The target is an ESAT-6-like protein from Eubacteriales: MSAFSVTASQLRKKAEDLTNLNSRLKNEIGTLEGYENQLASMWEGQAQAAFRNAFNNDKGQMNAFATAIDQYVTALLNIAAKYEQAEQKNQEIASSRTYK

The starting binder is a nanobody, numbered sequentially along its chain: QVQLQESGGGLVQAGGSLRLSCAASGTTVSDYTTGWYRQAPGKEREFVATIFRSGPIIYADSVKGRFTISRDNAKNTVYLQMNSLKPEDTAVYYCAVLDLDYPGRDYWGQGTQVTVSS

Predicted complex (target, then binder):
Amino acid sequence: MSAFSVTASQLRKKAEDLTNLNSRLKNEIGTLEGYENQLASMWEGQAQAAFRNAFNNDKGQMNAFATAIDQYVTALLNIAAKYEQAEQKNQEIASSRTYK
Amino acid sequence: QVQLQESGGGLVQAGGSLRLSCAASGTTVSDYTTGWYRQAPGKEREFVATIFRSGPIIYADSVKGRFTISRDNAKNTVYLQMNSLKPEDTAVYYCAVLDLDYPGRDYWGQGTQVTVSS
Repeated sequence: MSAFSVTASQLRKKAEDLTNLNSRLKNEIGTLEGYENQLASMWEGQAQAAFRNAFNNDKGQMNAFATAIDQYVTALLNIAAKYEQAEQKNQEIASSRTYK
Repeated sequence: QVQLQESGGGLVQAGGSLRLSCAASGTTVSDYTTGWYRQAPGKEREFVATIFRSGPIIYADSVKGRFTISRDNAKNTVYLQMNSLKPEDTAVYYCAVLDLDYPGRDYWGQGTQVTVSS
């Protein structure tokens, strides 16, 4: 078992963990939106508008964060593929060097 | 012995569709993280799509909305449906079966060529 294979496996495992966490984050953002709608109906006038505006801004930032996490996962999977490709090349070199 | 055989590649005009298949033997694809990677001439291999063993699916940004990865456990086969193909999708496509619990038990196919003409 090579250090490249261990590194690729660890990166893919972290990519899986992050994807699972990010899915839960996206679900919670939806839940928060539902609560915001309920809470906004309890206020009137200027306070209601201020609350909704603040929440919509925060929701936009949370969605951008979730998108960035998905992009980070993709980067991890590309890095893991690079380590796996290096391991395959090393095994090809080792198998082609036969001393007789 | 684990073997992966890709098929379904070929020449297609831009805007067209192809479905790639990866038939596995010697292993059960549903027990592993499975995915597709591609390598264009002169470039490094890049991630396309994966189904993690735990269920979540992730796509590269460049293919989101156009490609769909799926798995048929009865046929022990992983698929990549490629729609709205673009010339930049031209590459050799490799399927992968990855054992995240045992580093060094990663299996790769020999690849299938996809060529998208403008």

All structures and outcomes here were computed rather than measured, with each effect judged by comparing predicted interfaces.

## Mutant 1: Asp106 to Ala

Changing the binder's Asp106 to Ala, in CDR3, came out ahead in the prediction. The aspartate had formed a salt bridge with target Arg12 but also lay near target Glu84, whereas alanine only grazed both. Relief from repulsion by Glu84 probably outweighed the lost bridge. This mutant became the best design so far.

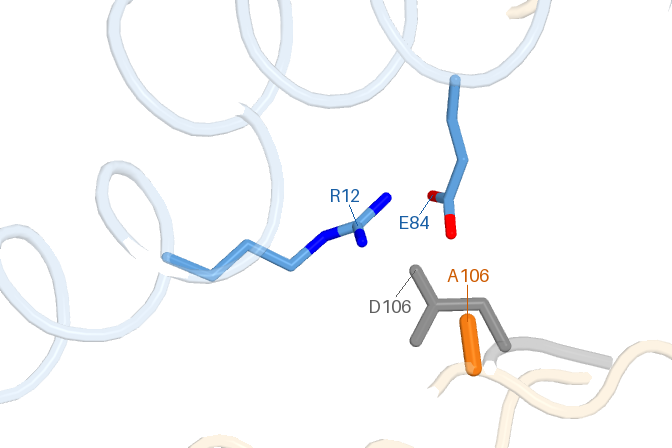
Asp106 to Ala beside target Arg12 and Glu84, with the old side chain gray, the new one orange and target residues blue. Each close-up shows one of several predicted models, with close polar atoms joined by dashes; the description keeps to bonds found in a majority of the models.

## Mutant 2: Pro56 to Gly, Ile58 to Asn, Ala106 to Asp

Pro56 to Gly and Ile58 to Asn in CDR2, together with Ala106 to Asp, were strongly disfavored. The mutant could not be placed reliably on the target. Proline had rested against target Thr19 and Asn20, and isoleucine against Asp70 and Val73. Losing these nonpolar surfaces while restoring the charge may have been too much, though the effects could not be separated.

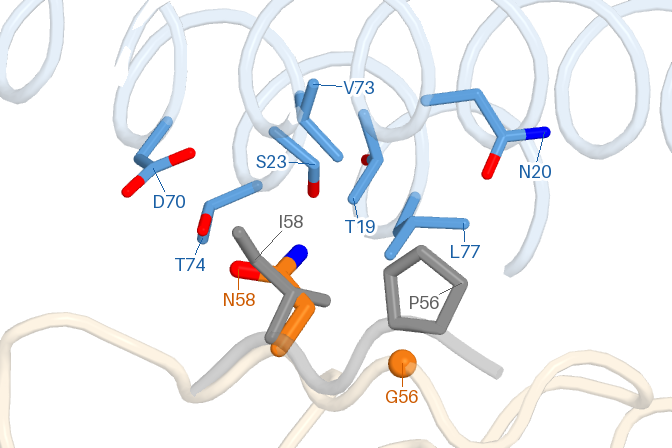
Ile58 to Asn and Pro56 to Gly, laid onto the earlier design's pose, with target Thr19, Asn20, Asp70 and Val73 among the residues drawn.

## Mutant 3: Asp99 to Phe

With Asp99 changed to Phe in CDR3, the design fell far behind. Aspartate had only brushed target Ser9, and phenylalanine found no lasting partner. Elsewhere, binder Glu44, Arg45 and Leu100 lost contacts with target Lys82, Gln85 and Lys13, respectively. The damage was perhaps indirect, through the shape of the loop.

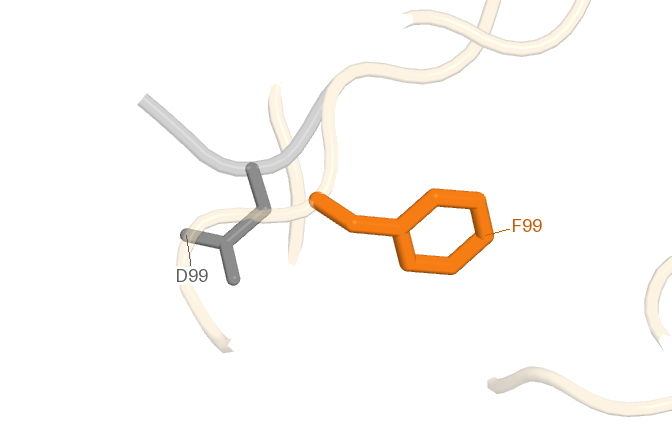
Asp99 to Phe, with no target residue close enough to be drawn.

## Mutant 4: Ala106 to Gln

Ala106 to Gln left the prediction essentially unchanged. Glutamine skimmed target Ser5 and Ser9 as well as Arg12 and Glu84, and binder Asp101 gained a salt bridge with target Lys13. That two uncharged residues of different size did equally well suggested that charge mattered more than bulk here. Alanine was retained.

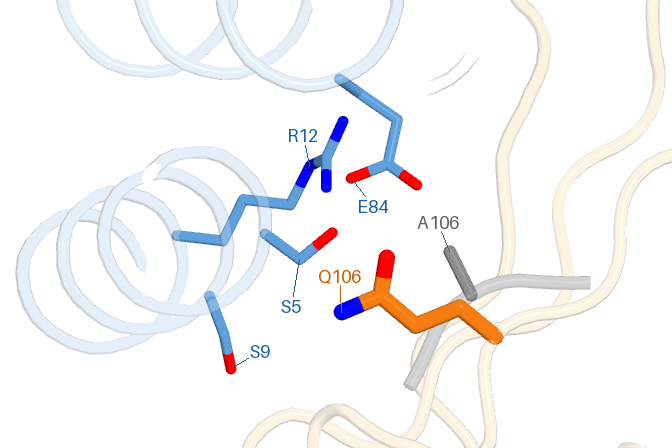
Ala106 to Gln with target Ser5, Ser9, Arg12 and Glu84.

## Mutant 5: Tyr59 to Arg, Pro103 to Trp

The calculation disfavored Tyr59 to Arg in CDR2 paired with Pro103 to Trp in CDR3. Position 59 stayed at the margin, near target Thr74. Proline had lain against target Met1, but tryptophan made no consistent contact, and binder Arg45 lost its backbone hydrogen bond to target Gln85. New backbone hydrogen bonds to target Ser9 and Glu84 apparently did not compensate.

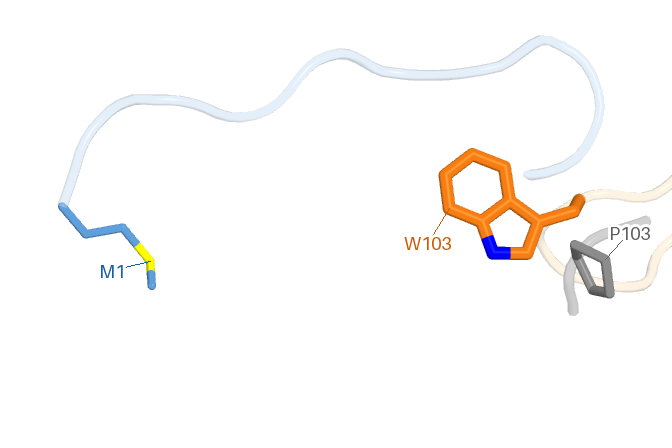
Pro103 to Trp beside target Met1.

## Mutant 6: Phe52 to Tyr

Phe52 to Tyr, in CDR2, came out far behind. Phenylalanine had covered target Ala15, Glu16 and Thr19. Tyrosine lost Ala15, and nearby binder Ser54 lost a hydrogen bond to Glu16. The added hydroxyl probably fitted poorly into a snug, largely nonpolar site.

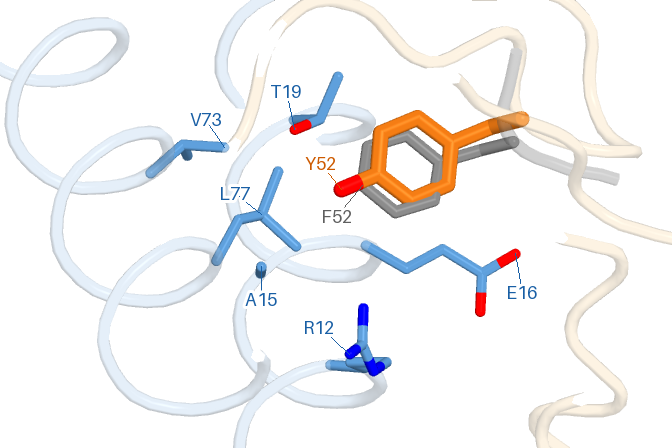
Phe52 to Tyr among target residues including Ala15, Glu16, Thr19 and Leu77.

## Mutant 7: Thr50 to Gln, Leu100 to Arg, Pro103 to Val

Thr50 to Gln in CDR2, with Leu100 to Arg and Pro103 to Val in CDR3, finished about level with the best design so far. Arginine gave up leucine's contacts with target Arg12, Lys13 and Glu16, and valine left Met1. However, glutamine settled against target Leu77, and binder Tyr37 gained a hydrogen bond to that residue's backbone. Gains and losses may have cancelled, and the substitutions were not kept.

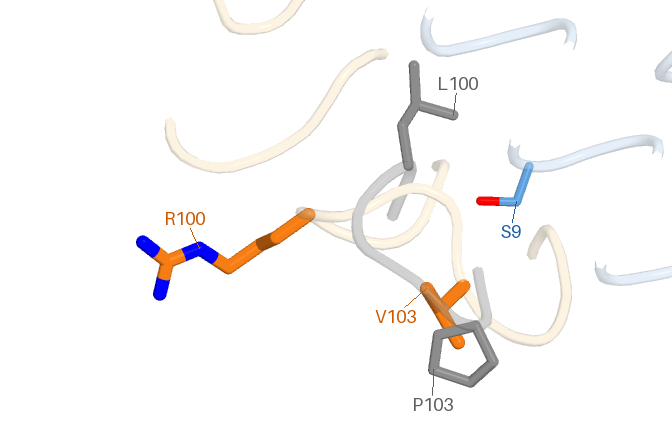
Leu100 to Arg and Pro103 to Val near target Ser9, with the old binder laid onto the new pose.

## Mutant 8: Tyr59 to Phe, Asp99 to Asn

Tyr59 to Phe combined with Asp99 to Asn was heavily disfavored. Neither position had much contact with the target before or after, so local contacts did not explain the result. Farther away, binder Gln39 and Arg45 lost hydrogen bonds to target Gln85, and binder Trp108 parted from Glu84. As in mutant 3, a structural role for Asp99 was possible but unproven.

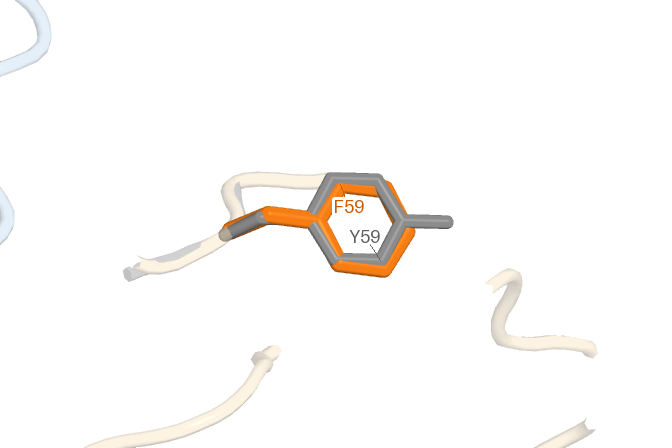
Tyr59 to Phe, with no target residue near enough to be shown.

## Mutant 9: Leu98 to Tyr, Leu100 to Glu

The calculation favored Leu98 to Tyr together with Leu100 to Glu, both in CDR3. Tyrosine kept leucine's contact with target Arg12, added a hydrogen bond to it and reached Glu84. A ring tipped with a hydroxyl suits such long, charged side chains. Glutamate, by contrast, gave up leucine's packing and sat near the like-charged target Glu16.

In the framework, binder Tyr37 and Trp108 gained contacts with target Leu77 and Ala81, while links to Lys82 and Gln85 were lost. Tyr98 seemed the likelier source of the gain, although it was not tested alone. This mutant became the best design so far.

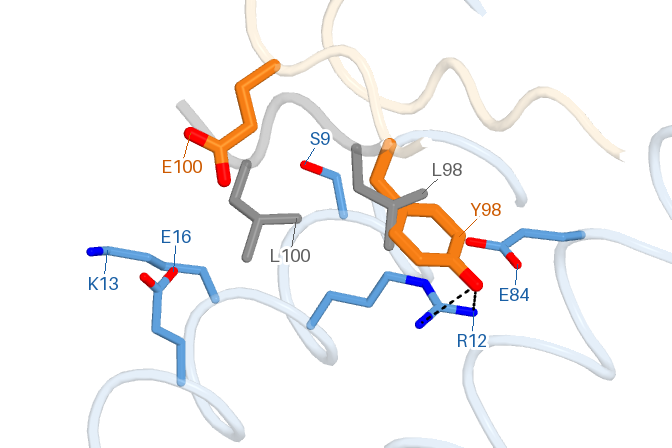
Leu98 to Tyr and Leu100 to Glu with target Ser9, Arg12, Lys13, Glu16 and Glu84.

## Mutant 10: Ser54 to Thr, Tyr98 to Ala, Ala106 to Ser

Ser54 to Thr in CDR2, Tyr98 to Ala and Ala106 to Ser together fell well behind in the prediction. Threonine preserved serine's hydrogen bonds to target Glu16 and Asn20, and Ser106 formed new ones with Arg12 and Glu84. Ala98, however, scarcely reached Arg12, and binder Tyr37 lost its hold on target Leu77. The added polar contacts probably could not replace the missing ring.

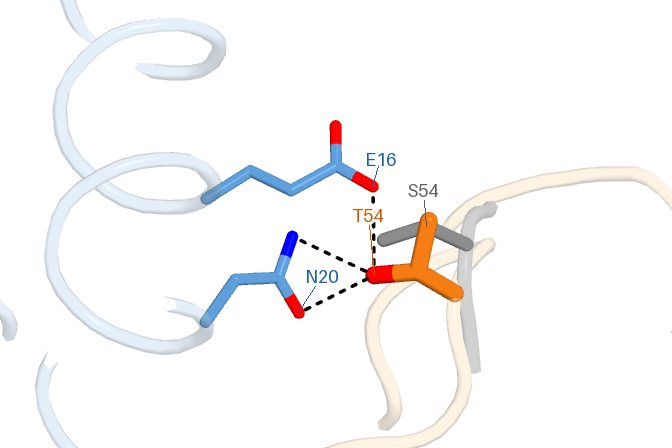
Ser54 to Thr beside target Glu16 and Asn20.

## Mutant 11: Pro56 to Ala

On its own, Pro56 to Ala came out behind. Proline had fitted against target Thr19 and Asn20, which the smaller alanine only just reached. The ring presumably supplied useful contact surface and may also have stiffened CDR2.

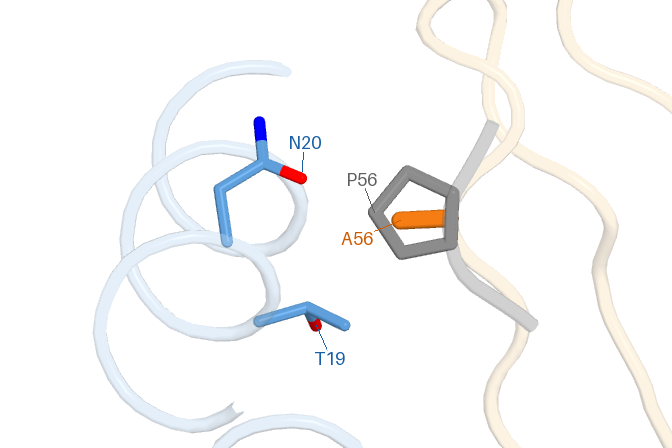
Pro56 to Ala beside target Thr19 and Asn20.

## Mutant 12: Ser54 to Arg, Pro56 to Thr, Tyr98 to Ser

The calculation strongly disfavored the combination of Ser54 to Arg, Pro56 to Thr and Tyr98 to Ser. Arg54 traded serine's hydrogen bonds for a salt bridge with target Glu16, but approached the positive Lys13. Thr56 also turned to Glu16, and binder Phe52 slipped off target Ala15 and Thr19. Ser98 hydrogen-bonded to target Arg12 and Glu84 but no longer packed against the latter. Again, new polar bonds seemed a poor exchange for close fit.

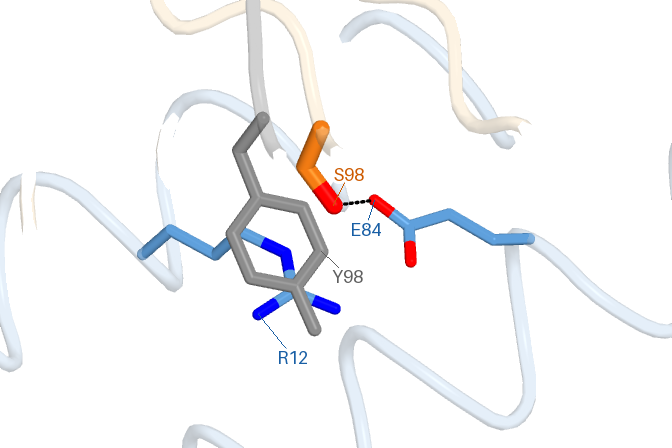
Tyr98 to Ser with target Arg12 and Glu84.

## Mutant 13: Phe52 to Tyr

Phe52 to Tyr, now in the design carrying Tyr98, came out behind. The ring lost contact with target Ala15 and Leu77, binder Ser54 lost its backbone hydrogen bond to Glu16, and binder Pro56 drew away from Asn20. The repeated loss of Ala15 supported the idea that the hydroxyl displaced the ring.

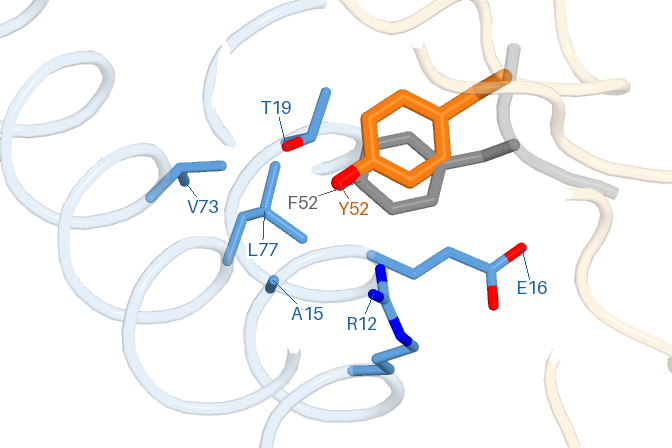
Phe52 to Tyr with target Arg12, Ala15, Glu16, Thr19, Val73 and Leu77.

## Mutant 14: Phe52 to Trp

Phe52 to Trp was disfavored by a wide margin. Tryptophan kept all of phenylalanine's partners and added a hydrogen bond to target Thr19, so its own contacts did not account for the drop. Binder Pro56 lost target Asn20, however, and binder Tyr98 and Trp108 both lost Glu84. The larger ring may have nudged the whole nanobody out of position.

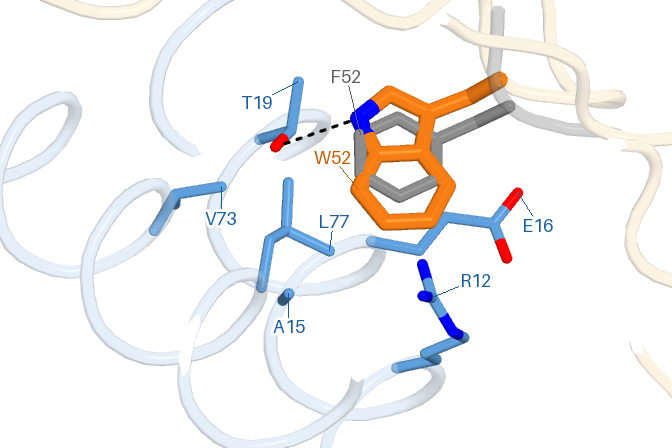
Phe52 to Trp among target residues including Ala15, Glu16, Thr19 and Leu77.

## Mutant 15: Ser54 to Ile, Glu100 to Arg, Gly104 to Asp

A mutant carrying Ser54 to Ile, Glu100 to Arg and Gly104 to Asp came out far behind. No dependable binding arrangement was predicted. Isoleucine lacks the hydroxyl that serine could offer target Glu16 and Asn20, arginine may have been repelled by target Arg12 and Lys13, and aspartate could have strained CDR3 near target Met1. None could be singled out.

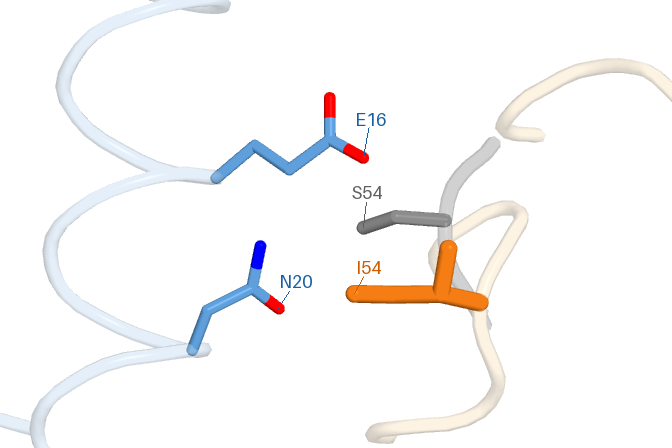
Ser54 to Ile with target Glu16 and Asn20.

## Mutant 16: Pro56 to Ala, Ile58 to Phe, Glu100 to Leu

Pro56 to Ala, Ile58 to Phe and Glu100 to Leu jointly came out ahead. Phenylalanine kept isoleucine's contacts with target Asp70 and Val73 and extended to Thr19, Thr74 and Leu77, bridging helical segments. The restored Leu100 removed the like charge near target Glu16, lay against Ser9, Arg12 and Lys13, and made a backbone hydrogen bond to Lys13. These gains came with lost hydrogen bonds to target Asn20 and Gln71.

Ala56 again made little contact. Since it had been disfavored alone, the advantage probably came from Phe58, Leu100 or both. All three substitutions passed into the new best design so far.

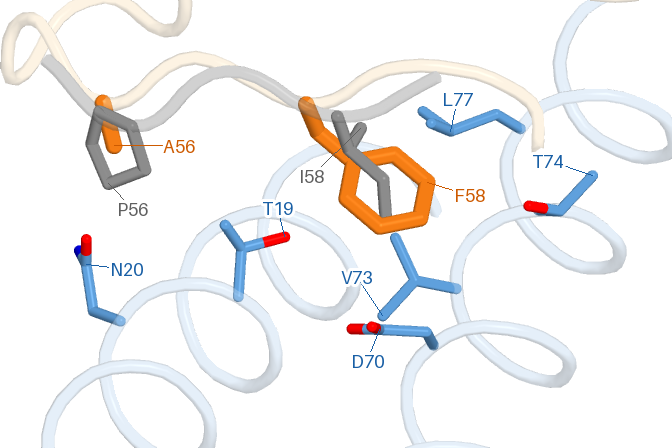
Ile58 to Phe and Pro56 to Ala with target Thr19, Asn20, Asp70, Val73, Thr74 and Leu77.

## Mutant 17: Phe52 to Tyr, Ala56 to Tyr, Pro103 to Lys

Phe52 to Tyr, Ala56 to Tyr and Pro103 to Lys were, as a set, strongly disfavored. Tyr56 reached target Asn20, but Tyr52 lost Ala15 and Leu77 while gaining a hydrogen bond to Thr19, and binder Ser54 let go of Glu16. Lys103 loosened proline's contact with target Met1 and lost its backbone hydrogen bond to Val6. The earlier single mutants made Tyr52 a likely contributor.

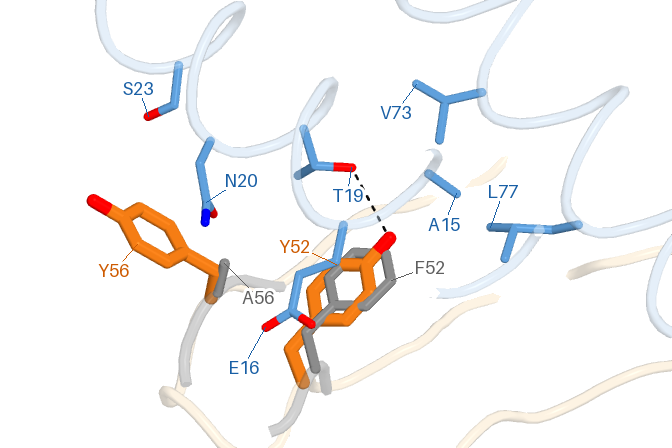
Phe52 to Tyr and Ala56 to Tyr, with target Ala15, Glu16, Thr19, Asn20 and Leu77 among the residues drawn.

## What the predictions favor

Mutant 16 was the best design overall, far ahead of the start and with a confidently predicted interface. It carried Pro56 to Ala, Ile58 to Phe, Leu98 to Tyr and Asp106 to Ala: QVQLQESGGGLVQAGGSLRLSCAASGTTVSDYTTGWYRQAPGKEREFVATIFRSGAIFYADSVKGRFTISRDNAKNTVYLQMNSLKPEDTAVYYCAVYDLDYPGRAYWGQGTQVTVSS

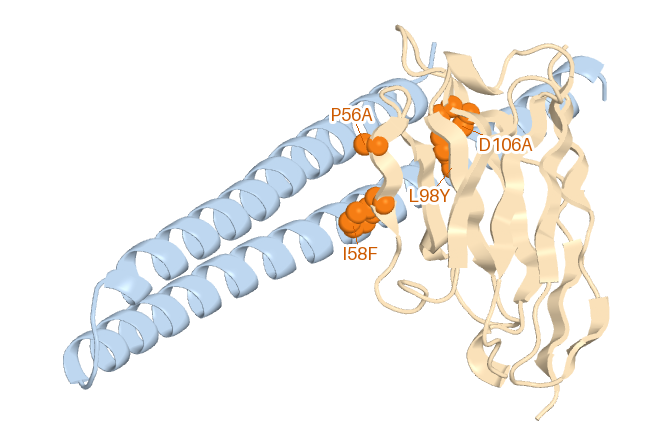
The final complex, with the target pale blue, the binder pale orange and side chains that differ from the start as orange spheres.

The predictions favored aromatic side chains fitted closely to the target's helices: Phe52 against Ala15, Glu16, Thr19 and Leu77, Phe58 across Thr19, Val73 and Leu77, and Tyr98 against Arg12 and Glu84. Only the first was tested by single substitutions. Binder Ser54 supplied hydrogen bonds to target Glu16, while Leu100 and Pro103 met the target's N-terminal stretch, although position 100 tolerated charged residues in some combinations. Framework Tyr37, Phe47 and Trp108 covered the target from Leu77 to Glu84.

The calculations preferred an uncharged residue at binder position 106 and, in the one direct comparison, proline over alanine at 56. They argued against adding a hydroxyl or bulk at 52, replacing Asp99, or exchanging well-fitted nonpolar surface for extra hydrogen bonds and salt bridges.